# Substitutions in a minibinder against a bee alpha-tocopherol transfer protein

Target, alpha-tocopherol transfer protein isoform X1 from Anthophila (possibly one domain of it): MEQEGRQDADRVADSRWKTDAPCLKMGNFVLKMDFDEGDEYFREKARDELRETPEIVEQSLNDFRTMVKAESNLVVPDDDEFYKKFLRPCKWYPKSSFELMKRFYKFKLNNPRYSRDLLPSNEQKVLCSDIAIPLPDRTADGCKMILINAGKQWNPKLITSDEILRTTMLLIEIAINEPKTQICGIHTIINMAGFSLSHVTHITPSFAAAMTEWIQRCLPCRIKGIHIVNQPFIFKMVYAIFKPFLLEKTRKRLHFHGTDREALISFLGVKNLPIEFGGELEMPNEPIGRNIYEYVRNKFEKKFEETNKFGYIVNEK

Starting binder, 65 residues: MKTVEELFDDLYALIERLSGDVKRRFMGLYKNLKRSYYVPGIYTEKDIREFIQMMKDEVEKELAK

Folding the sequences together gives this model.
Amino acid sequence: MEQEGRQDADRVADSRWKTDAPCLKMGNFVLKMDFDEGDEYFREKARDELRETPEIVEQSLNDFRTMVKAESNLVVPDDDEFYKKFLRPCKWYPKSSFELMKRFYKFKLNNPRYSRDLLPSNEQKVLCSDIAIPLPDRTADGCKMILINAGKQWNPKLITSDEILRTTMLLIEIAINEPKTQICGIHTIINMAGFSLSHVTHITPSFAAAMTEWIQRCLPCRIKGIHIVNQPFIFKMVYAIFKPFLLEKTRKRLHFHGTDREALISFLGVKNLPIEFGGELEMPNEPIGRNIYEYVRNKFEKKFEETNKFGYIVNEK
Amino acid sequence: MKTVEELFDDLYALIERLSGDVKRRFMGLYKNLKRSYYVPGIYTEKDIREFIQMMKDEVEKELAK
Repeated sequence: MEQEGRQDADRVADSRWKTDAPCLKMGNFVLKMDFDEGDEYFREKARDELRETPEIVEQSLNDFRTMVKAESNLVVPDDDEFYKKFLRPCKWYPKSSFELMKRFYKFKLNNPRYSRDLLPSNEQKVLCSDIAIPLPDRTADGCKMILINAGKQWNPKLITSDEILRTTMLLIEIAINEPKTQICGIHTIINMAGFSLSHVTHITPSFAAAMTEWIQRCLPCRIKGIHIVNQPFIFKMVYAIFKPFLLEKTRKRLHFHGTDREALISFLGVKNLPIEFGGELEMPNEPIGRNIYEYVRNKFEKKFEETNKFGYIVNEK
Repeated sequence: MKTVEELFDDLYALIERLSGDVKRRFMGLYKNLKRSYYVPGIYTEKDIREFIQMMKDEVEKELAK
């Protein structure tokens, strides 16, 4: 039981998660952090899509570290594994990666409604409502999947769209610690079953601007697809609110499937896609959201307490 | 048959009868819908007429409280 006071070289190493990866098991629904760099498939993908060769890795880490150390008031760990989270989504181009890191932390500085006290313990309301659910394992091509139930499960009188985005940010920040996720990316499924005009009135241009800025410019993650499913006719009103803020490359990754499960399956496969959406994953009869909340709080609270200290220093109050 | 502009005017008048946060939310959506109507390719006229009616119905439910 006691992990306190026990310490050795493994606990001071940055890769210490590899031997004791966080895990939650609810029957066949298994959430497990995977710090393995992966097999030949993943190595080949990193080389071919991200230019990841030993020579580029070494040079880009050196160049990136120099830029980070030269940036005034930016406090981040001097840690190669930390740097890779920004380098991989920018294909190991160090200048672009450094600009991404700056936008990531400037977004946090400029948007305290999302960044202030972003801790697992503060995300109970959204998680326990089954709104934001990380899905097990990966797509066949190695991408992580996150499910957002933005209709039936979302009561906008109790939970704001900003609160949903906060929890989503927290879950993605956990996921990008996995090398396979850094290499392959993430798919998001947005389930709109039960979405109504009442929900639409709670989605503002200010929210749309912040969410799109975060996804498109600030997030150190390869977003491979955003899959809207079960959307009602009124969803056109939401898209119209978002459309002015969407870049062309984002619009190409945004897919409106309705109830077309064949189209969804063509992107995500069946193995780890819930049965509700045409896949083979049987969702547990347990309280999914509460168990995920307790898992995320128990395993990641201290990590977020540490990482929330990173970023730009704003003194004088 | 009313024009789209007349339907927007009718909807605006209904929204003005609301108060507080509910009024602000419906007025925000009204402005976005109206702005989007004038941008080619976002909505058909049929879509706009249907969305205006859906908003009127929902505003009327709020006013009945």

The target site is mostly helical and has two neighboring parts. One runs from L197 to P205 and includes the polar residues T201 and H202. The other presents the hydrophobic side chains of F233, I234, M237, A240 and I241, flanked by K236 and K243. The binder faces them with helix 2, helix 3 and the connecting loop.

All structures and binding outcomes here are computed, and none has been measured. Each variant is built on and compared with the template, the best design up to that point.

## R25->F + L29->Y

On binder helix 2, R25 hydrogen-bonds to and lies against target T201 and H202, while L29 contacts target V200 and M237. Given R25->F + L29->Y, the variant is expected to fall far short of the template in binding.

The model finds no reliable placement for this binder. Phenylalanine cannot make arginine's hydrogen bonds, and tyrosine puts a larger, hydroxyl-bearing ring at a hydrophobic contact. Either change could be responsible.

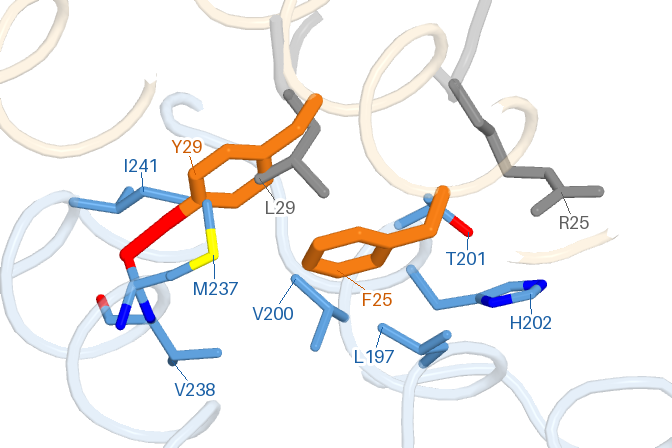
R25->F + L29->Y near target V200, T201, H202 and M237, with old side chains in gray, new ones in orange and target residues in blue. Each close-up shows one of several predicted models, with close polar atoms joined by dashes; the text goes by what most predictions agree on, which may be fewer bonds.

## E50->R

E50, on binder helix 3, rests against target F233. E50->R lowers the binder's predicted potency.

R50 still touches F233, so the contacts do not explain the decline. One possibility is that reversing the charge is unfavorable in the neighborhood of target K236.

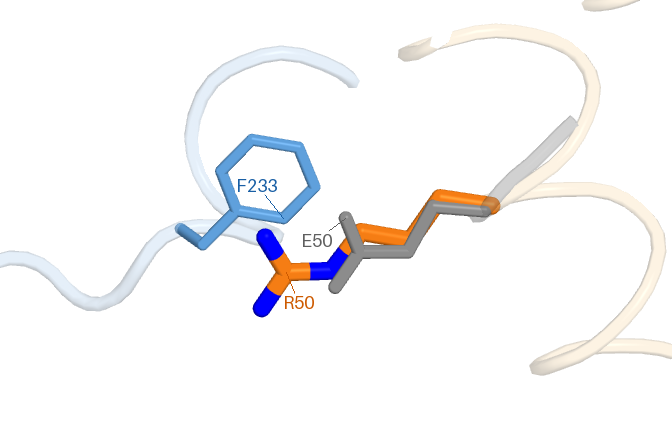
E50->R beside target F233.

## L33->F

Binder L33, on helix 2, packs against target M237. The prediction for L33->F is much weaker binding.

No dependable complex emerges. The side chain remains hydrophobic, so shape is the likelier problem: a rigid ring may not fit where leucine meets the methionine.

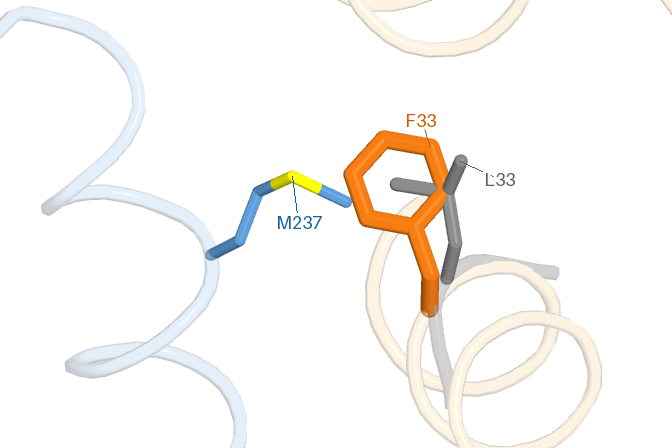
L33->F beside target M237, with the variant overlaid on the earlier design's pose.

## R25->I + L29->P

These substitutions replace the binder's hydrogen-bonding partner for target T201 and H202 and the leucine against target V200 and M237. With R25->I + L29->P, the variant is expected to trail the template by a wide margin.

Its position on the target is uncertain. Isoleucine has no polar group to offer, and proline lacks the backbone NH needed within a helix, so it may distort helix 2. The two effects cannot be separated.

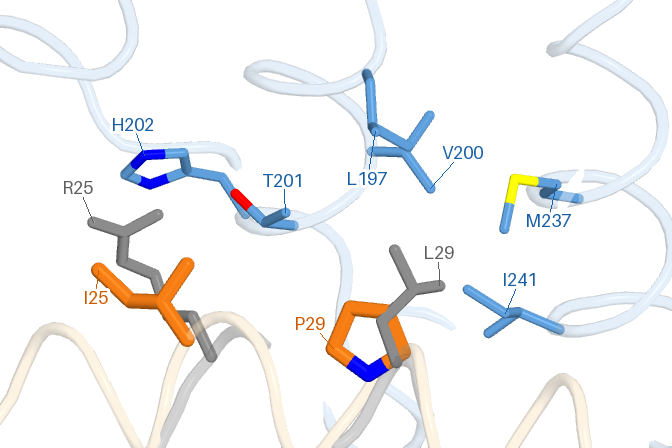
R25->I + L29->P near target V200, T201, H202 and M237, with the variant overlaid on the earlier design's pose.

## F51->L

F51, on binder helix 3, touches target F233, I234, K236 and M237. F51->L makes the binder more potent in the model, and this variant becomes the template.

L51 keeps F233, I234 and M237 but no longer reaches K236. The smaller, more flexible side chain probably settles more easily among the hydrophobic residues. A contact can evidently be given up for a better fit.

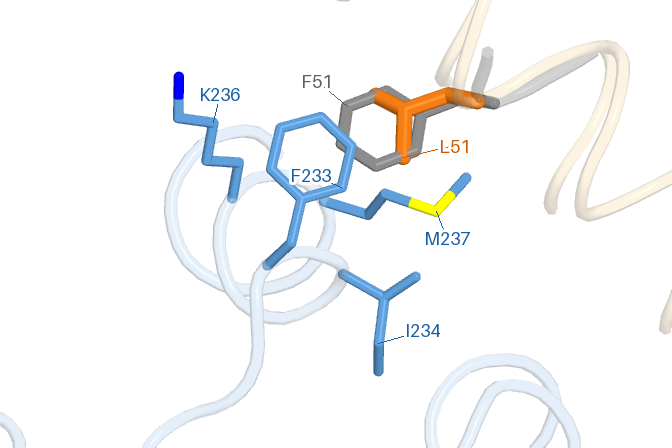
F51->L among target F233, I234, K236 and M237.

## E50->F

Here the binder glutamate lying against target F233 becomes aromatic. For E50->F, the computed result is far poorer binding, and the template keeps E50.

F50 does contact F233, but binder M54 loses its contact with that ring, and binder R25 loses its hydrogen bond to target T201. The added bulk may shift the binder enough to disturb both parts of the site. Removal of the negative charge could also contribute.

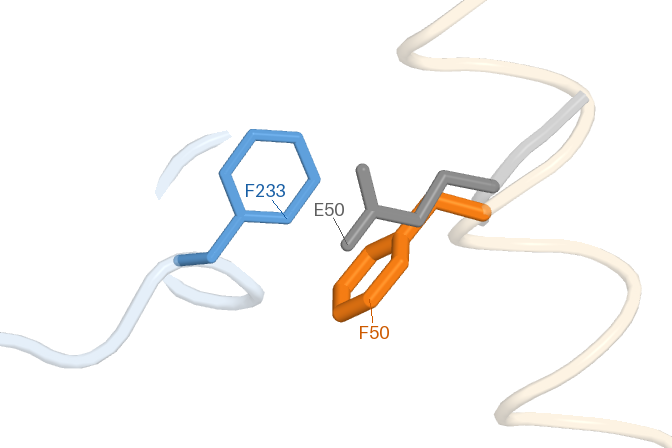
E50->F beside target F233.

## I42->N + E50->R

Binder loop residue I42 only grazes target A240 and K243, and E50 contacts target F233. Given I42->N + E50->R, the variant is expected to roughly equal the template, which is retained.

N42 hydrogen-bonds to K243, R50 stays on F233, and binder N32 gains a contact with target P205. E50->R alone was unfavorable on the earlier template, so the asparagine may be offsetting a cost. Its amide can accept a hydrogen bond from lysine, which isoleucine's side chain cannot.

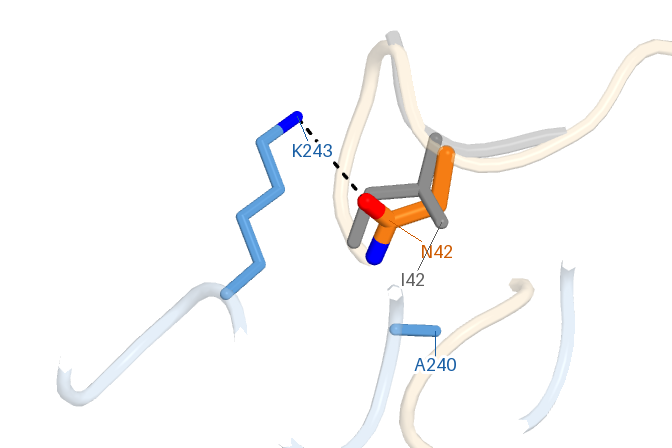
I42->N near target A240 and K243.

## I48->A

I48, on binder helix 3, has no persistent contact with the target. I48->A leaves predicted potency about where it was and is not carried forward.

A48 also stays clear of the target, which probably explains why trimming the side chain matters so little to the interface.

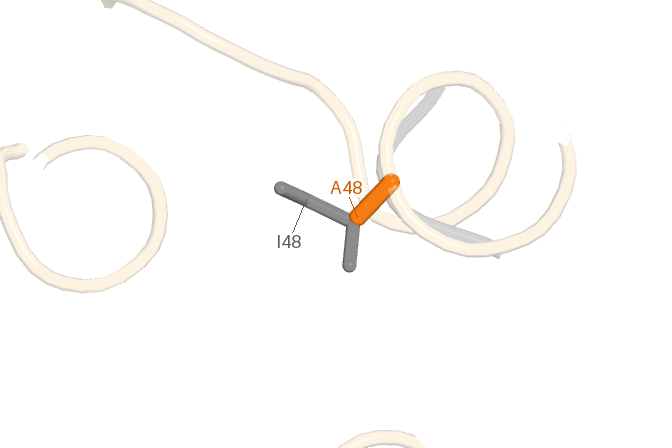
I48->A, with no target residue near enough to draw.

## R25->H + E50->D

In the current template, binder R25 hydrogen-bonds to target T201 and touches both T201 and H202, while E50 lies on target F233. The R25->H + E50->D variant is modelled as binding much worse.

H25 contacts target S198 instead, and D50 remains on F233. Binder I42 presses closer to target A240 and K243, but binder F26, L29 and M55 lose their contacts with target T201, M237 and L197, respectively. Both new side chains are shorter, and the binder appears to slip into a poorer pose. Histidine may lack arginine's reach, although the aspartate could share responsibility.

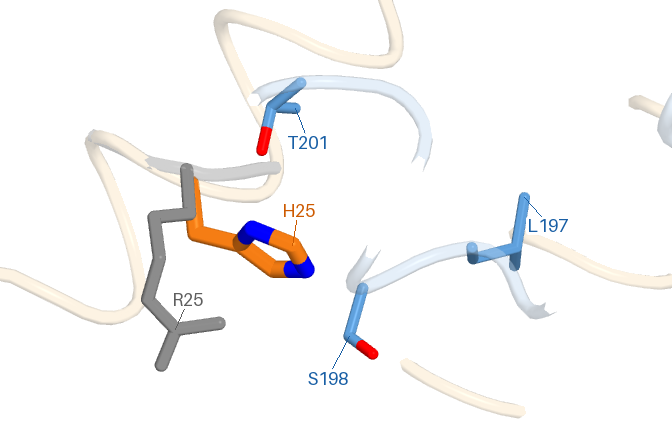
R25->H near target L197, S198 and T201, with the old binder overlaid on the new pose.

## N32->H + I42->D

N32, on binder helix 2, touches target I241, and loop residue I42 brushes target A240 and K243. With N32->H + I42->D, predicted binding falls below the template's.

H32 contacts both A240 and I241, and D42 forms a salt bridge with K243, but binder M55 loses target M237. An exposed salt bridge often gains little over solvation by water, and it may not repay the lost hydrophobic packing. Which substitution causes that loss is unresolved.

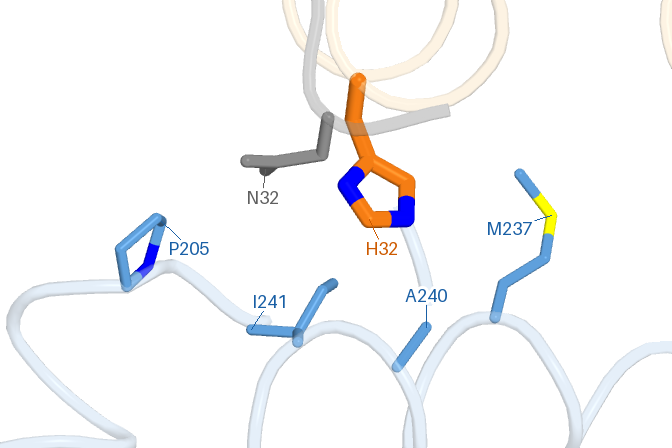
N32->H near target P205, M237, A240 and I241.

## G28->R + I42->N

G28, on binder helix 2, makes no steady contact with the target, and I42 sits at the fringe of target A240 and K243. G28->R + I42->N raises predicted potency, and both substitutions enter the template.

R28 hydrogen-bonds to the backbone of target T201 and lies against target T204. N42 again hydrogen-bonds to K243, while binder Y43 loses its hydrogen bond to the backbone of target K236. The new polar contacts plausibly extend the interface at both edges, and replacing glycine may also steady the helix. Neither substitution is tested alone, so the gain belongs to the pair.

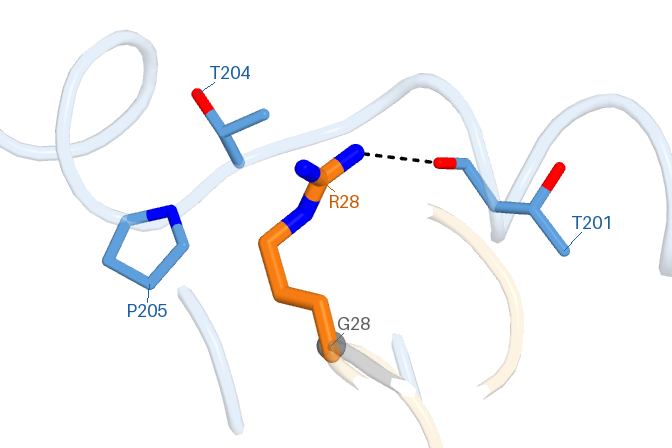
G28->R near target T201, T204 and P205.

## D9->E + E50->R

D9, on binder helix 1, is away from the interface, whereas E50 contacts target F233. The D9->E + E50->R variant is predicted to bind worse than the new template.

E9 makes no lasting contact, and R50 keeps F233. The contacts offer no explanation, but the result resembles that of E50->R alone, making the arginine the likelier cause.

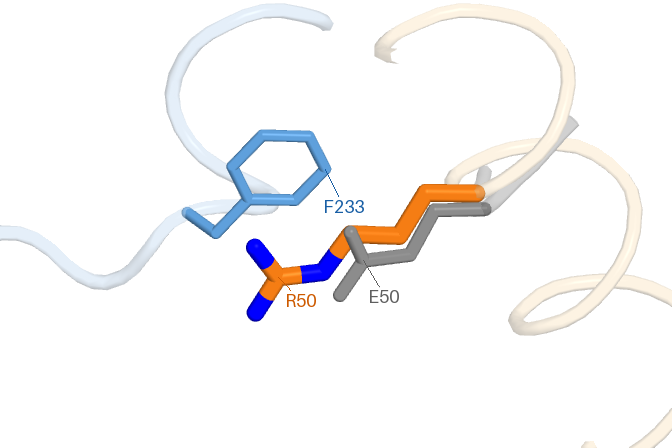
E50->R next to target F233.

## D9->E

This substitution lengthens binder D9, which has no regular target partner, and preserves its charge. Given D9->E, the variant is expected to bind about as well as the template, and D9 is kept.

E9 remains out of contact. Binder Y43 regains its hydrogen bond to the backbone of target K236, with no evident benefit. This neutral result supports attributing the preceding decline to E50->R.

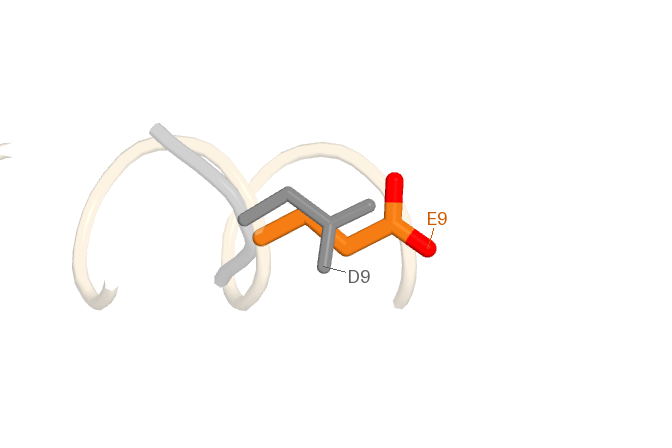
D9->E, with no target residue within drawing range.

## R25->Q + E50->Y

Binder R25 hydrogen-bonds to target T201 and H202, and E50 rests on target F233. R25->Q + E50->Y sharply reduces predicted potency.

The model cannot settle on a bound pose. Glutamine can form hydrogen bonds but is shorter than arginine and uncharged, while tyrosine resembles the phenylalanine that fared badly at position 50. Either or both may be at fault.

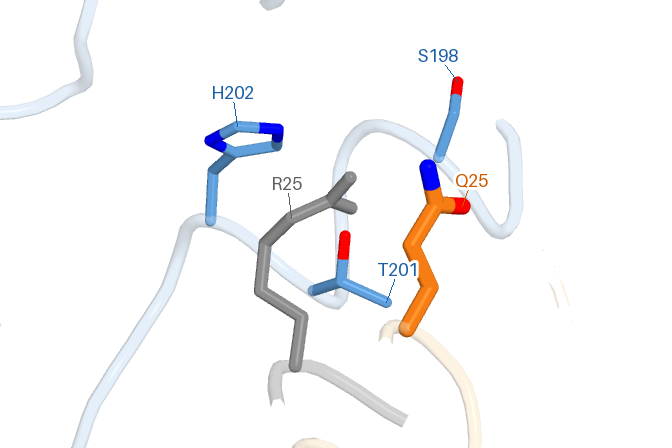
R25->Q near target S198, T201 and H202.

## M54->I

M54, on binder helix 3, packs against target F233 and I234. For M54->I, the calculation gives much weaker binding, and the methionine stays.

I54 touches the same residues, so contacts alone do not account for the drop. Methionine's flexible, unbranched chain may follow this surface more closely than a beta-branched isoleucine can.

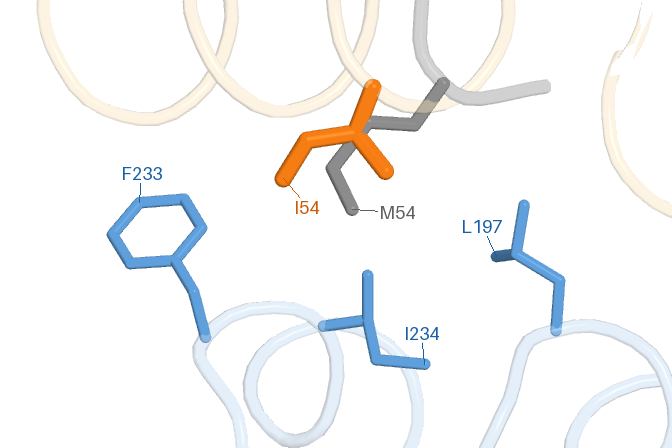
M54->I near target L197, F233 and I234.

## The resulting design

The best design overall carries G28->R + I42->N + F51->L: MKTVEELFDDLYALIERLSGDVKRRFMRLYKNLKRSYYVPGNYTEKDIRELIQMMKDEVEKELAK

It is predicted to bind far better than the starting binder, and its interface is modelled with confidence. Binder K65 lies near target K157, a possible repulsion that remains untested.

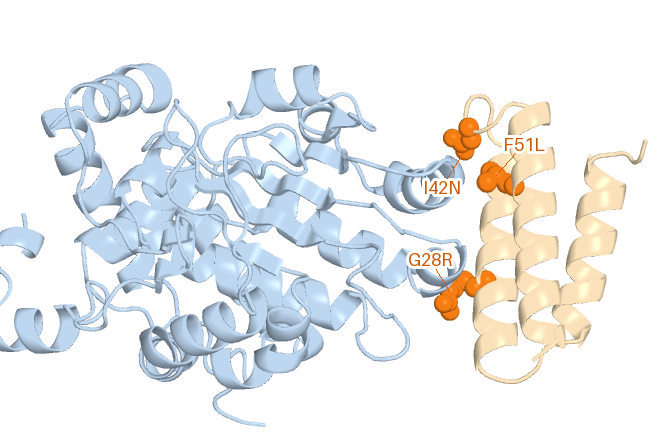
The whole final complex, with the target in pale blue, the binder in pale orange and side chains that differ from the start as orange spheres.

## What this target wants from a binder

The predictions favor aliphatic side chains of modest size over target F233, I234 and M237. Binder L29, L33, L51, M54 and M55 supply this packing, with M55 and E58 also reaching target L197. Shape matters: leucine is preferred to phenylalanine at positions 33 and 51, and methionine to isoleucine at 54.

Around that center, they favor polar side chains that reach their partners. Binder R25 hydrogen-bonds to target T201 and H202, with F26 packed against T201. Every variant replacing R25 fares much worse, though each carries a second substitution. R28 and N42, favored as a pair, engage the target's T201 backbone and K243. Binder D47 forms a salt bridge with target K236, Y43 covers K236 and A240, and glutamate remains the preferred residue at position 50, beside F233.

The predictions argue against arginine or an aromatic ring at position 50, and against adding a salt bridge at the cost of central packing. The tested changes at binder positions 9 and 48, away from the target, make little computed difference.